User: The target is a bacterial transcriptional regulator of the GntR family.

Target sequence: MQEDEQSDVDKVCDAIYQAILERRLEPNTRLVETKLASALGTSRPVVRQALLLMAQRKLVEIKPNKGAEVAEPTEKQAREVFQSRKLIEKEVVALACQNIKETDLLKLRNHLKLESEARLTHDRHALIRATGEFHIMLAEIAGNQLYLDFLRQLIALSSLTLEKYQSEQVHHCDESHHSQLVDLIANKQQSEAQTLMLEHLNDIEAELVFERPVKETDLEAVFQAIRKPL

Starting minibinder: DAAREFAVMQRSLRVNPDFADFARRVARNPGDADISEDDLRDLRRLLAGGPPAPGFFDAFVRLYDIFLARNPDARRELMRNRRL

Here is the predicted structure of the unmutated complex.
Amino acid sequence: MQEDEQSDVDKVCDAIYQAILERRLEPNTRLVETKLASALGTSRPVVRQALLLMAQRKLVEIKPNKGAEVAEPTEKQAREVFQSRKLIEKEVVALACQNIKETDLLKLRNHLKLESEARLTHDRHALIRATGEFHIMLAEIAGNQLYLDFLRQLIALSSLTLEKYQSEQVHHCDESHHSQLVDLIANKQQSEAQTLMLEHLNDIEAELVFERPVKETDLEAVFQAIRKPL
Amino acid sequence: DAAREFAVMQRSLRVNPDFADFARRVARNPGDADISEDDLRDLRRLLAGGPPAPGFFDAFVRLYDIFLARNPDARRELMRNRRL
Repeated sequence: MQEDEQSDVDKVCDAIYQAILERRLEPNTRLVETKLASALGTSRPVVRQALLLMAQRKLVEIKPNKGAEVAEPTEKQAREVFQSRKLIEKEVVALACQNIKETDLLKLRNHLKLESEARLTHDRHALIRATGEFHIMLAEIAGNQLYLDFLRQLIALSSLTLEKYQSEQVHHCDESHHSQLVDLIANKQQSEAQTLMLEHLNDIEAELVFERPVKETDLEAVFQAIRKPL
Repeated sequence: DAAREFAVMQRSLRVNPDFADFARRVARNPGDADISEDDLRDLRRLLAGGPPAPGFFDAFVRLYDIFLARNPDARRELMRNRRL
């Protein structure tokens, strides 16, 4: 097969995207062109082009004099990601209810089995990938290509957000939201499916902790306690 | 595929010793696990190293979910590493 630089560029973009999605690359990880070229079996110019495209997608940041790094969402960007997901995925679910076919339903149910298998065997990366791909599959069924493109970006940004901000503290969460969504969509229960999707996204967002625990010395309190005459 | 499901269930019991202990306790005394007689028979077969009947996988998943509900530390560890 003849070399196709654009096809190779897209393959590098896809590899970086999957590594971000699965949480194999942390925010601020340096993306050294020569190391990526070696690891992916391609040239530095192909990698450079891919990194520029990923920067346009906000998944990579090109820093002056420091090169490329995996993006690091701010608190504001993290909140914007979930605000956007709620808007788009509410409509994605509605369209999925309208468009779902029996072959789509079979694919979704097989995907739920992959999620269960990954969960049962503690395969962290497979589980993260599978739960993210579930939302992408719904967007594919919804049939709006722009929603699908936006959601792919938002899911990757969600993965970076969770890697940076996800808390150990979790209140009671229902592990069966994806299964319940599939049942509601299969039965054309649009309003209930939309409500459950929003609840699902609210639960994920509630796991984020933006406040950094910092042991800062409170100088006012220290010297107030000492009671020095001035 | 029943063979794939059997391999997954065996691996799950190997990598989750606390879940394996829970499964053995249910097999001895099902109590309030809400498990049918057929599923209980298949659970005992699986724990003895034999293949359960086709279709048992769903019951195995339900049993794991009961385990997580009763084991907050195991649930917390799973939730930390899987959501998108």

Reply: All structures and binding outcomes discussed here are computed predictions rather than measurements.

User: What does the binder mutation F60->K, in helix 4, do?

Reply: Predicted affinity decreases sharply. F60 rests against target L120, whereas with lysine the binder has no reliable pose. A charged side chain is probably a poor partner for that hydrophobic leucine. The starting design remains the template, the best design so far, against which each variant is compared.

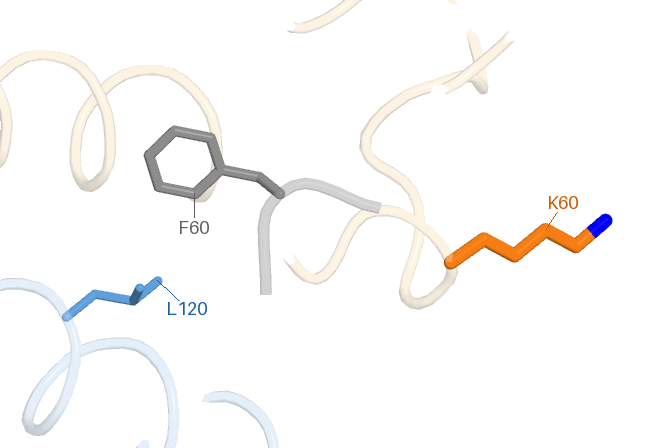
F60->K near target L120, with the variant laid onto the earlier pose, the old side chain gray, the new one orange and target residues blue. Dashes in these pictures mark polar contacts in a single prediction; the discussion ignores those that don't recur across predictions.

User: And R80->K, in helix 5?

Reply: Predicted affinity is about the same. The arginine only grazes target R23, Q166 and E168, and lysine just brushes Q166. Such marginal contacts seem to contribute little, and R80 stays.

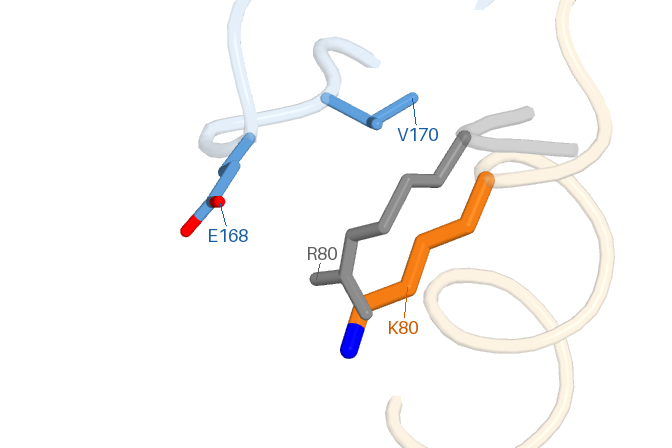
R80->K with target E168 and V170.

User: How does S12->F in helix 1 fare?

Reply: It brings a large decrease in predicted affinity. Serine sits against target L120 and hydrogen bonds to its backbone. With phenylalanine, no dependable pose emerges, plausibly because the ring is too bulky for the space. The template keeps S12.

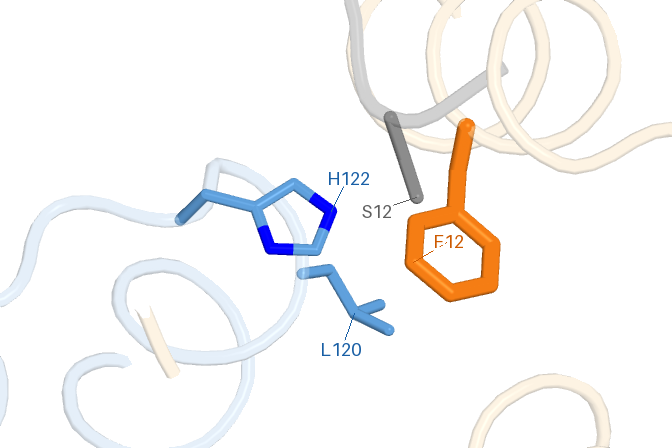
S12->F with target L120 and H122.

User: What about L84->F, at the binder's C-terminus?

Reply: There is no real change in predicted affinity. Leucine contacts target L21, I128, G132, S158 and S159, and its backbone hydrogen bonds to target R85. Phenylalanine keeps these, reaches target T131 and I155, and adds backbone hydrogen bonds to target H135 and H200. Meanwhile, binder D65 comes near the similarly charged target E175, which might offset the gains. The mutation is not kept.

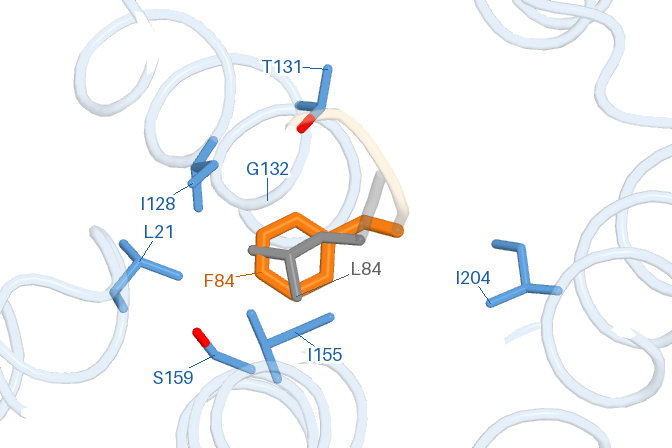
L84->F with target L21, I128, T131, G132, I155, S159 and I204.

User: What happens with N16->D, in the loop after helix 1?

Reply: Predicted affinity increases. Asparagine hydrogen bonds to target H122 and to the backbone of target L120. Aspartate gives up the backbone bond but still lies against H122 and hydrogen bonds to it. A carboxylate may be the stronger partner for histidine, particularly if the ring carries some positive charge. This variant becomes the template.

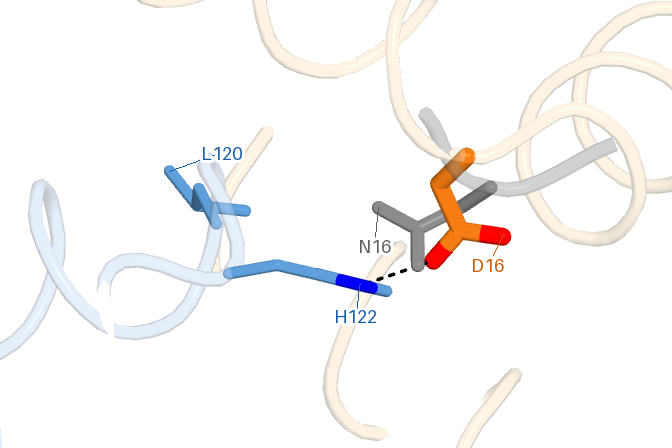
N16->D with target L120 and H122.

User: Next is M79->E, in helix 5.

Reply: This one decreases predicted affinity. Methionine lies across target V170, C173 and E175, while glutamate touches only V170. The likely costs are lost hydrophobic packing and a negative charge brought toward the acidic E175. M79 stays.

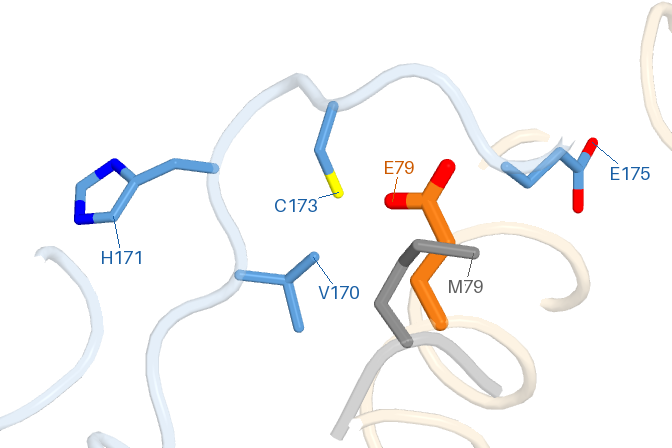
M79->E with target V170, H171, C173 and E175.

User: And M79->I?

Reply: Predicted affinity holds level. Isoleucine retains target V170 and C173 but not E175, and binder Y64 loses its packing against target R119. Set beside glutamate, this suggests that nonpolar character matters more here than methionine's reach. The template is unchanged.

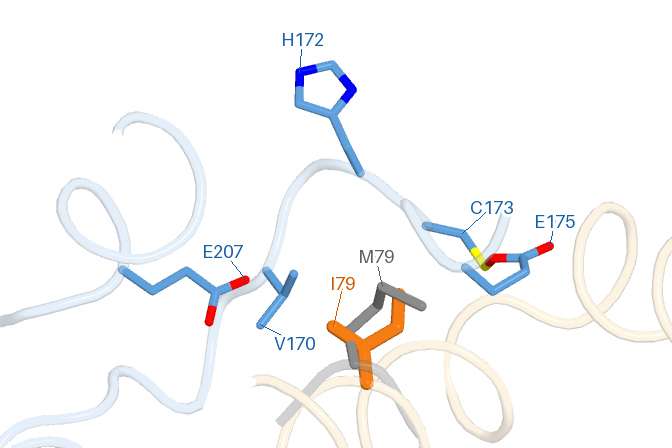
M79->I with target V170, H172, C173, E175 and E207.

User: What does L84->V do?

Reply: It leaves predicted affinity much as it was. The shorter valine keeps target I128, S158 and S159, but loses L21, G132 and the backbone hydrogen bond to R85. Since neither enlarging nor shrinking this residue matters much, the binder's tip probably contributes less than its contacts suggest. Leucine remains.

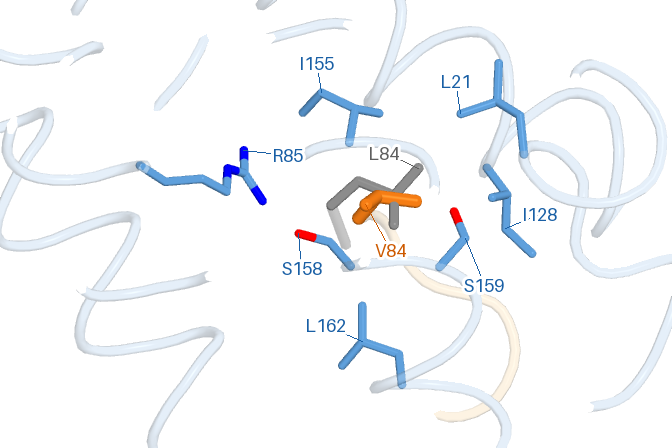
L84->V with target L21, R85, I128, I155, S158, S159 and L162.

User: How about L68->K, in helix 4?

Reply: Predicted affinity is essentially unchanged. Leucine has no consistent contact with the target. Lysine forms a salt bridge with target E175 but also approaches the positive target R119, so attraction and repulsion may cancel. The template keeps L68.

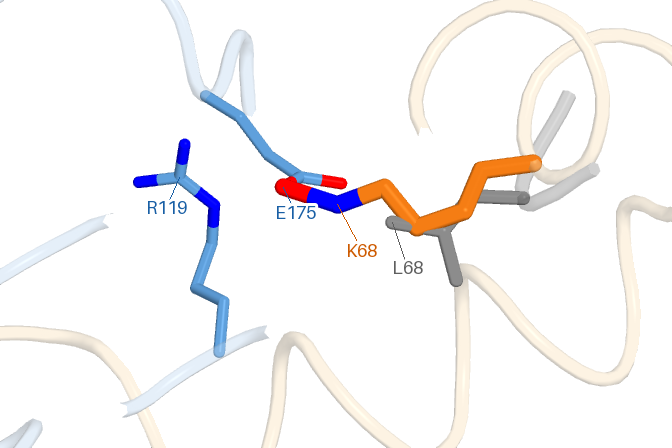
L68->K with target R119 and E175.

User: What comes of R76->F, in helix 5?

Reply: No clear shift in predicted affinity follows. Arginine touches target V170, and the aromatic ring extends that contact to E168 and Q169. These polar loop residues may offer little reward for hydrophobic packing. The mutation is left out.

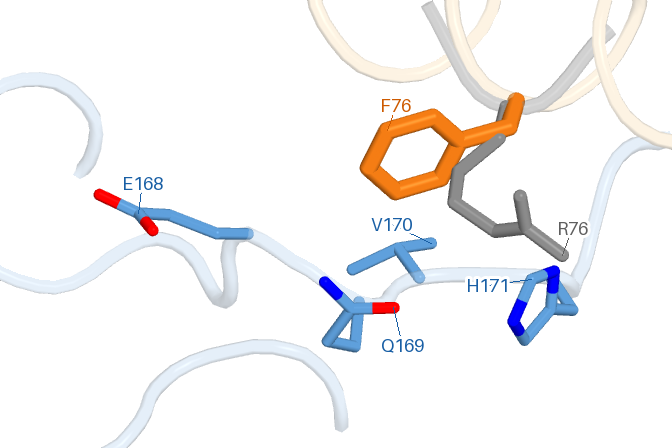
R76->F with target E168, Q169, V170 and H171.

User: And M79->V?

Reply: Predicted affinity stays about where it is. Like isoleucine, valine holds on to target V170 and C173 while losing methionine's contact with E175. Even a small hydrophobic side chain appears sufficient, though the template retains methionine.

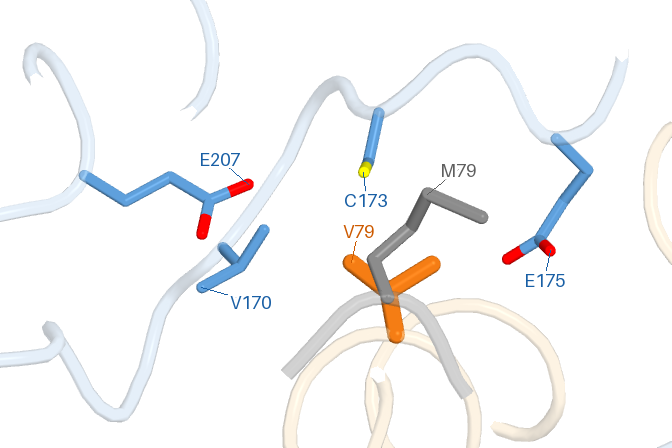
M79->V with target V170, C173, E175 and E207.

User: What is the effect of N81->S, also in helix 5?

Reply: The variant matches the template in predicted affinity. Asparagine leans on target R124 and hydrogen bonds to it, whereas serine bonds to R124 through the binder's backbone. Binder L84 also loses its hydrogen bond to target R85. Neither that bond nor the asparagine side chain seems essential, and the mutation is not adopted.

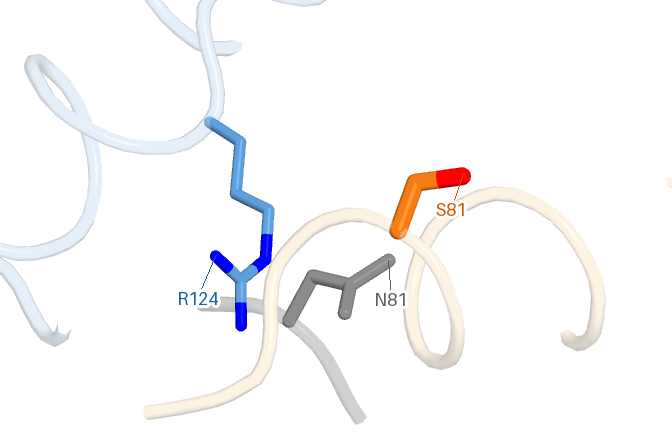
N81->S with target R124, the old binder laid onto the new pose.

User: Back in helix 1, what about S12->A?

Reply: Predicted affinity barely moves. Alanine still fits against target L120, though it cannot make serine's hydrogen bond, and binder Y64 slips off target R119. Together with the phenylalanine result, this points to small size, rather than the hydroxyl, as the requirement. S12 stays.

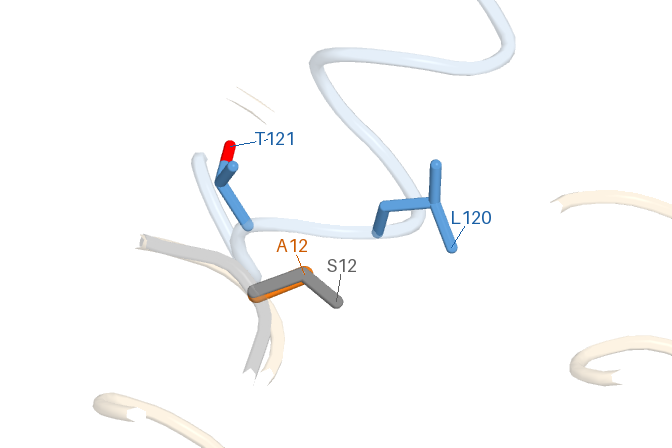
S12->A with target L120 and T121.

User: How does D16->L compare?

Reply: Predicted affinity decreases steeply. Leucine still touches target H122 but cannot hydrogen bond to it, and binder Y64 loses its own bond to that histidine too. Asparagine and aspartate both supply a polar partner for H122, which packing alone apparently cannot replace. The template keeps D16.

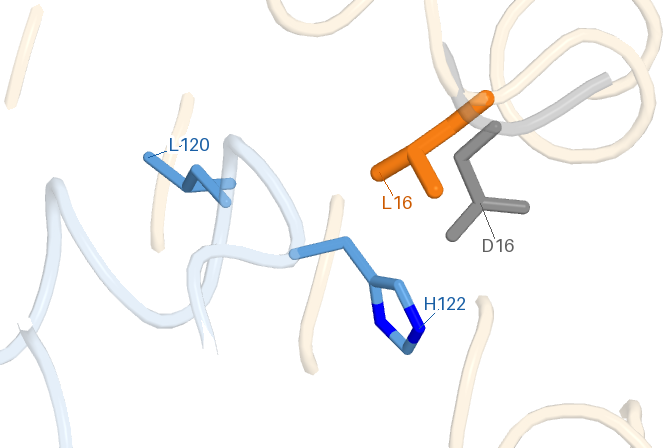
D16->L with target L120 and H122.

User: What about Y64->H, in helix 4?

Reply: The mutation increases predicted affinity. Tyrosine contacts target R119 and L120 and hydrogen bonds to H122, while histidine keeps only L120. Elsewhere, binder L78 gains packing against target H122, binder D65 loses its salt bridge to target R119, and binder N81 loses its hydrogen bond to target R124. These contacts do not readily explain the gain, although the smaller ring may let helix 5 settle against H122. This variant is the new template.

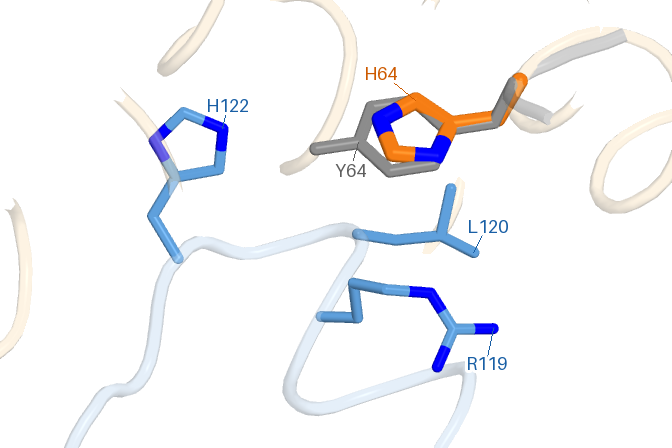
Y64->H with target R119, L120 and H122.

User: And V61->L, in the same helix?

Reply: A decrease in predicted affinity results. Both side chains sit against target S116. With leucine, binder N81 gains a hydrogen bond to the backbone of target S167, and binder R83 touches target I204. The contacts give no clear cause for the drop, but the longer side chain may crowd S116. Valine is retained.

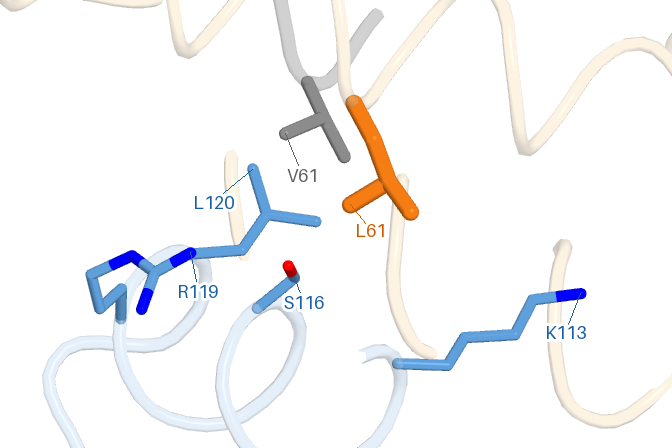
V61->L with target K113, S116, R119 and L120.

User: What does R82->A do, in helix 5?

Reply: Predicted affinity is much the same. Arginine packs against target R124 and I128 and hydrogen bonds to Q166, but its charge lies near target R23 and R124. Alanine instead touches target L127 and makes a backbone hydrogen bond to T131. Binder R76 and M79 gain contacts with target Q169 and L127, respectively, and the backbone of binder R80 bonds to target R124. These gains and the reduced repulsion may balance the losses. R82 stays.

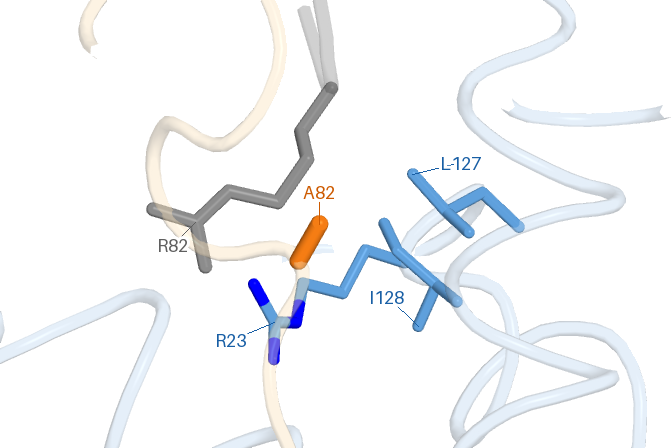
R82->A with target R23, L127 and I128, the old binder laid onto the new pose.

User: Which design is best overall, and what does this target want from a binder?

Reply: The best carries N16->D and Y64->H. Its modelled interface is confident, and its predicted affinity is far higher than the starting design's.

Final sequence: DAAREFAVMQRSLRVDPDFADFARRVARNPGDADISEDDLRDLRRLLAGGPPAPGFFDAFVRLHDIFLARNPDARRELMRNRRL

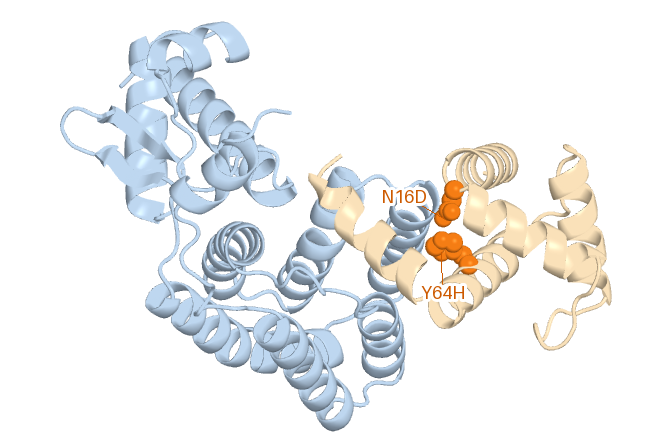
The whole final complex, with the target pale blue, the binder pale orange and side chains that differ from the start as orange spheres.

The predictions favor a close fit around target L120 and H122. On the binder, that means hydrophobic phenylalanine at 60, a small residue at 12 and histidine rather than tyrosine at 64, all against L120. Position 16 needs a hydrogen bonding partner for H122, preferably aspartate, and valine suits 61 better than leucine beside target S116.

Binder R4 and E5 form salt bridges with target E117 and K113, and binder F57 packs against both of those and L120, though these positions are untested. Position 79 favors a nonpolar side chain against target V170. Binder positions 68, 76, 80, 81, 82 and 84 tolerate the replacements tried, with no predicted benefit from extra contacts there.

Above all, the predictions argue against lysine at 60, bulk at 12 and a nonpolar residue at 16, and less strongly against an acid at 79 or a longer side chain at 61.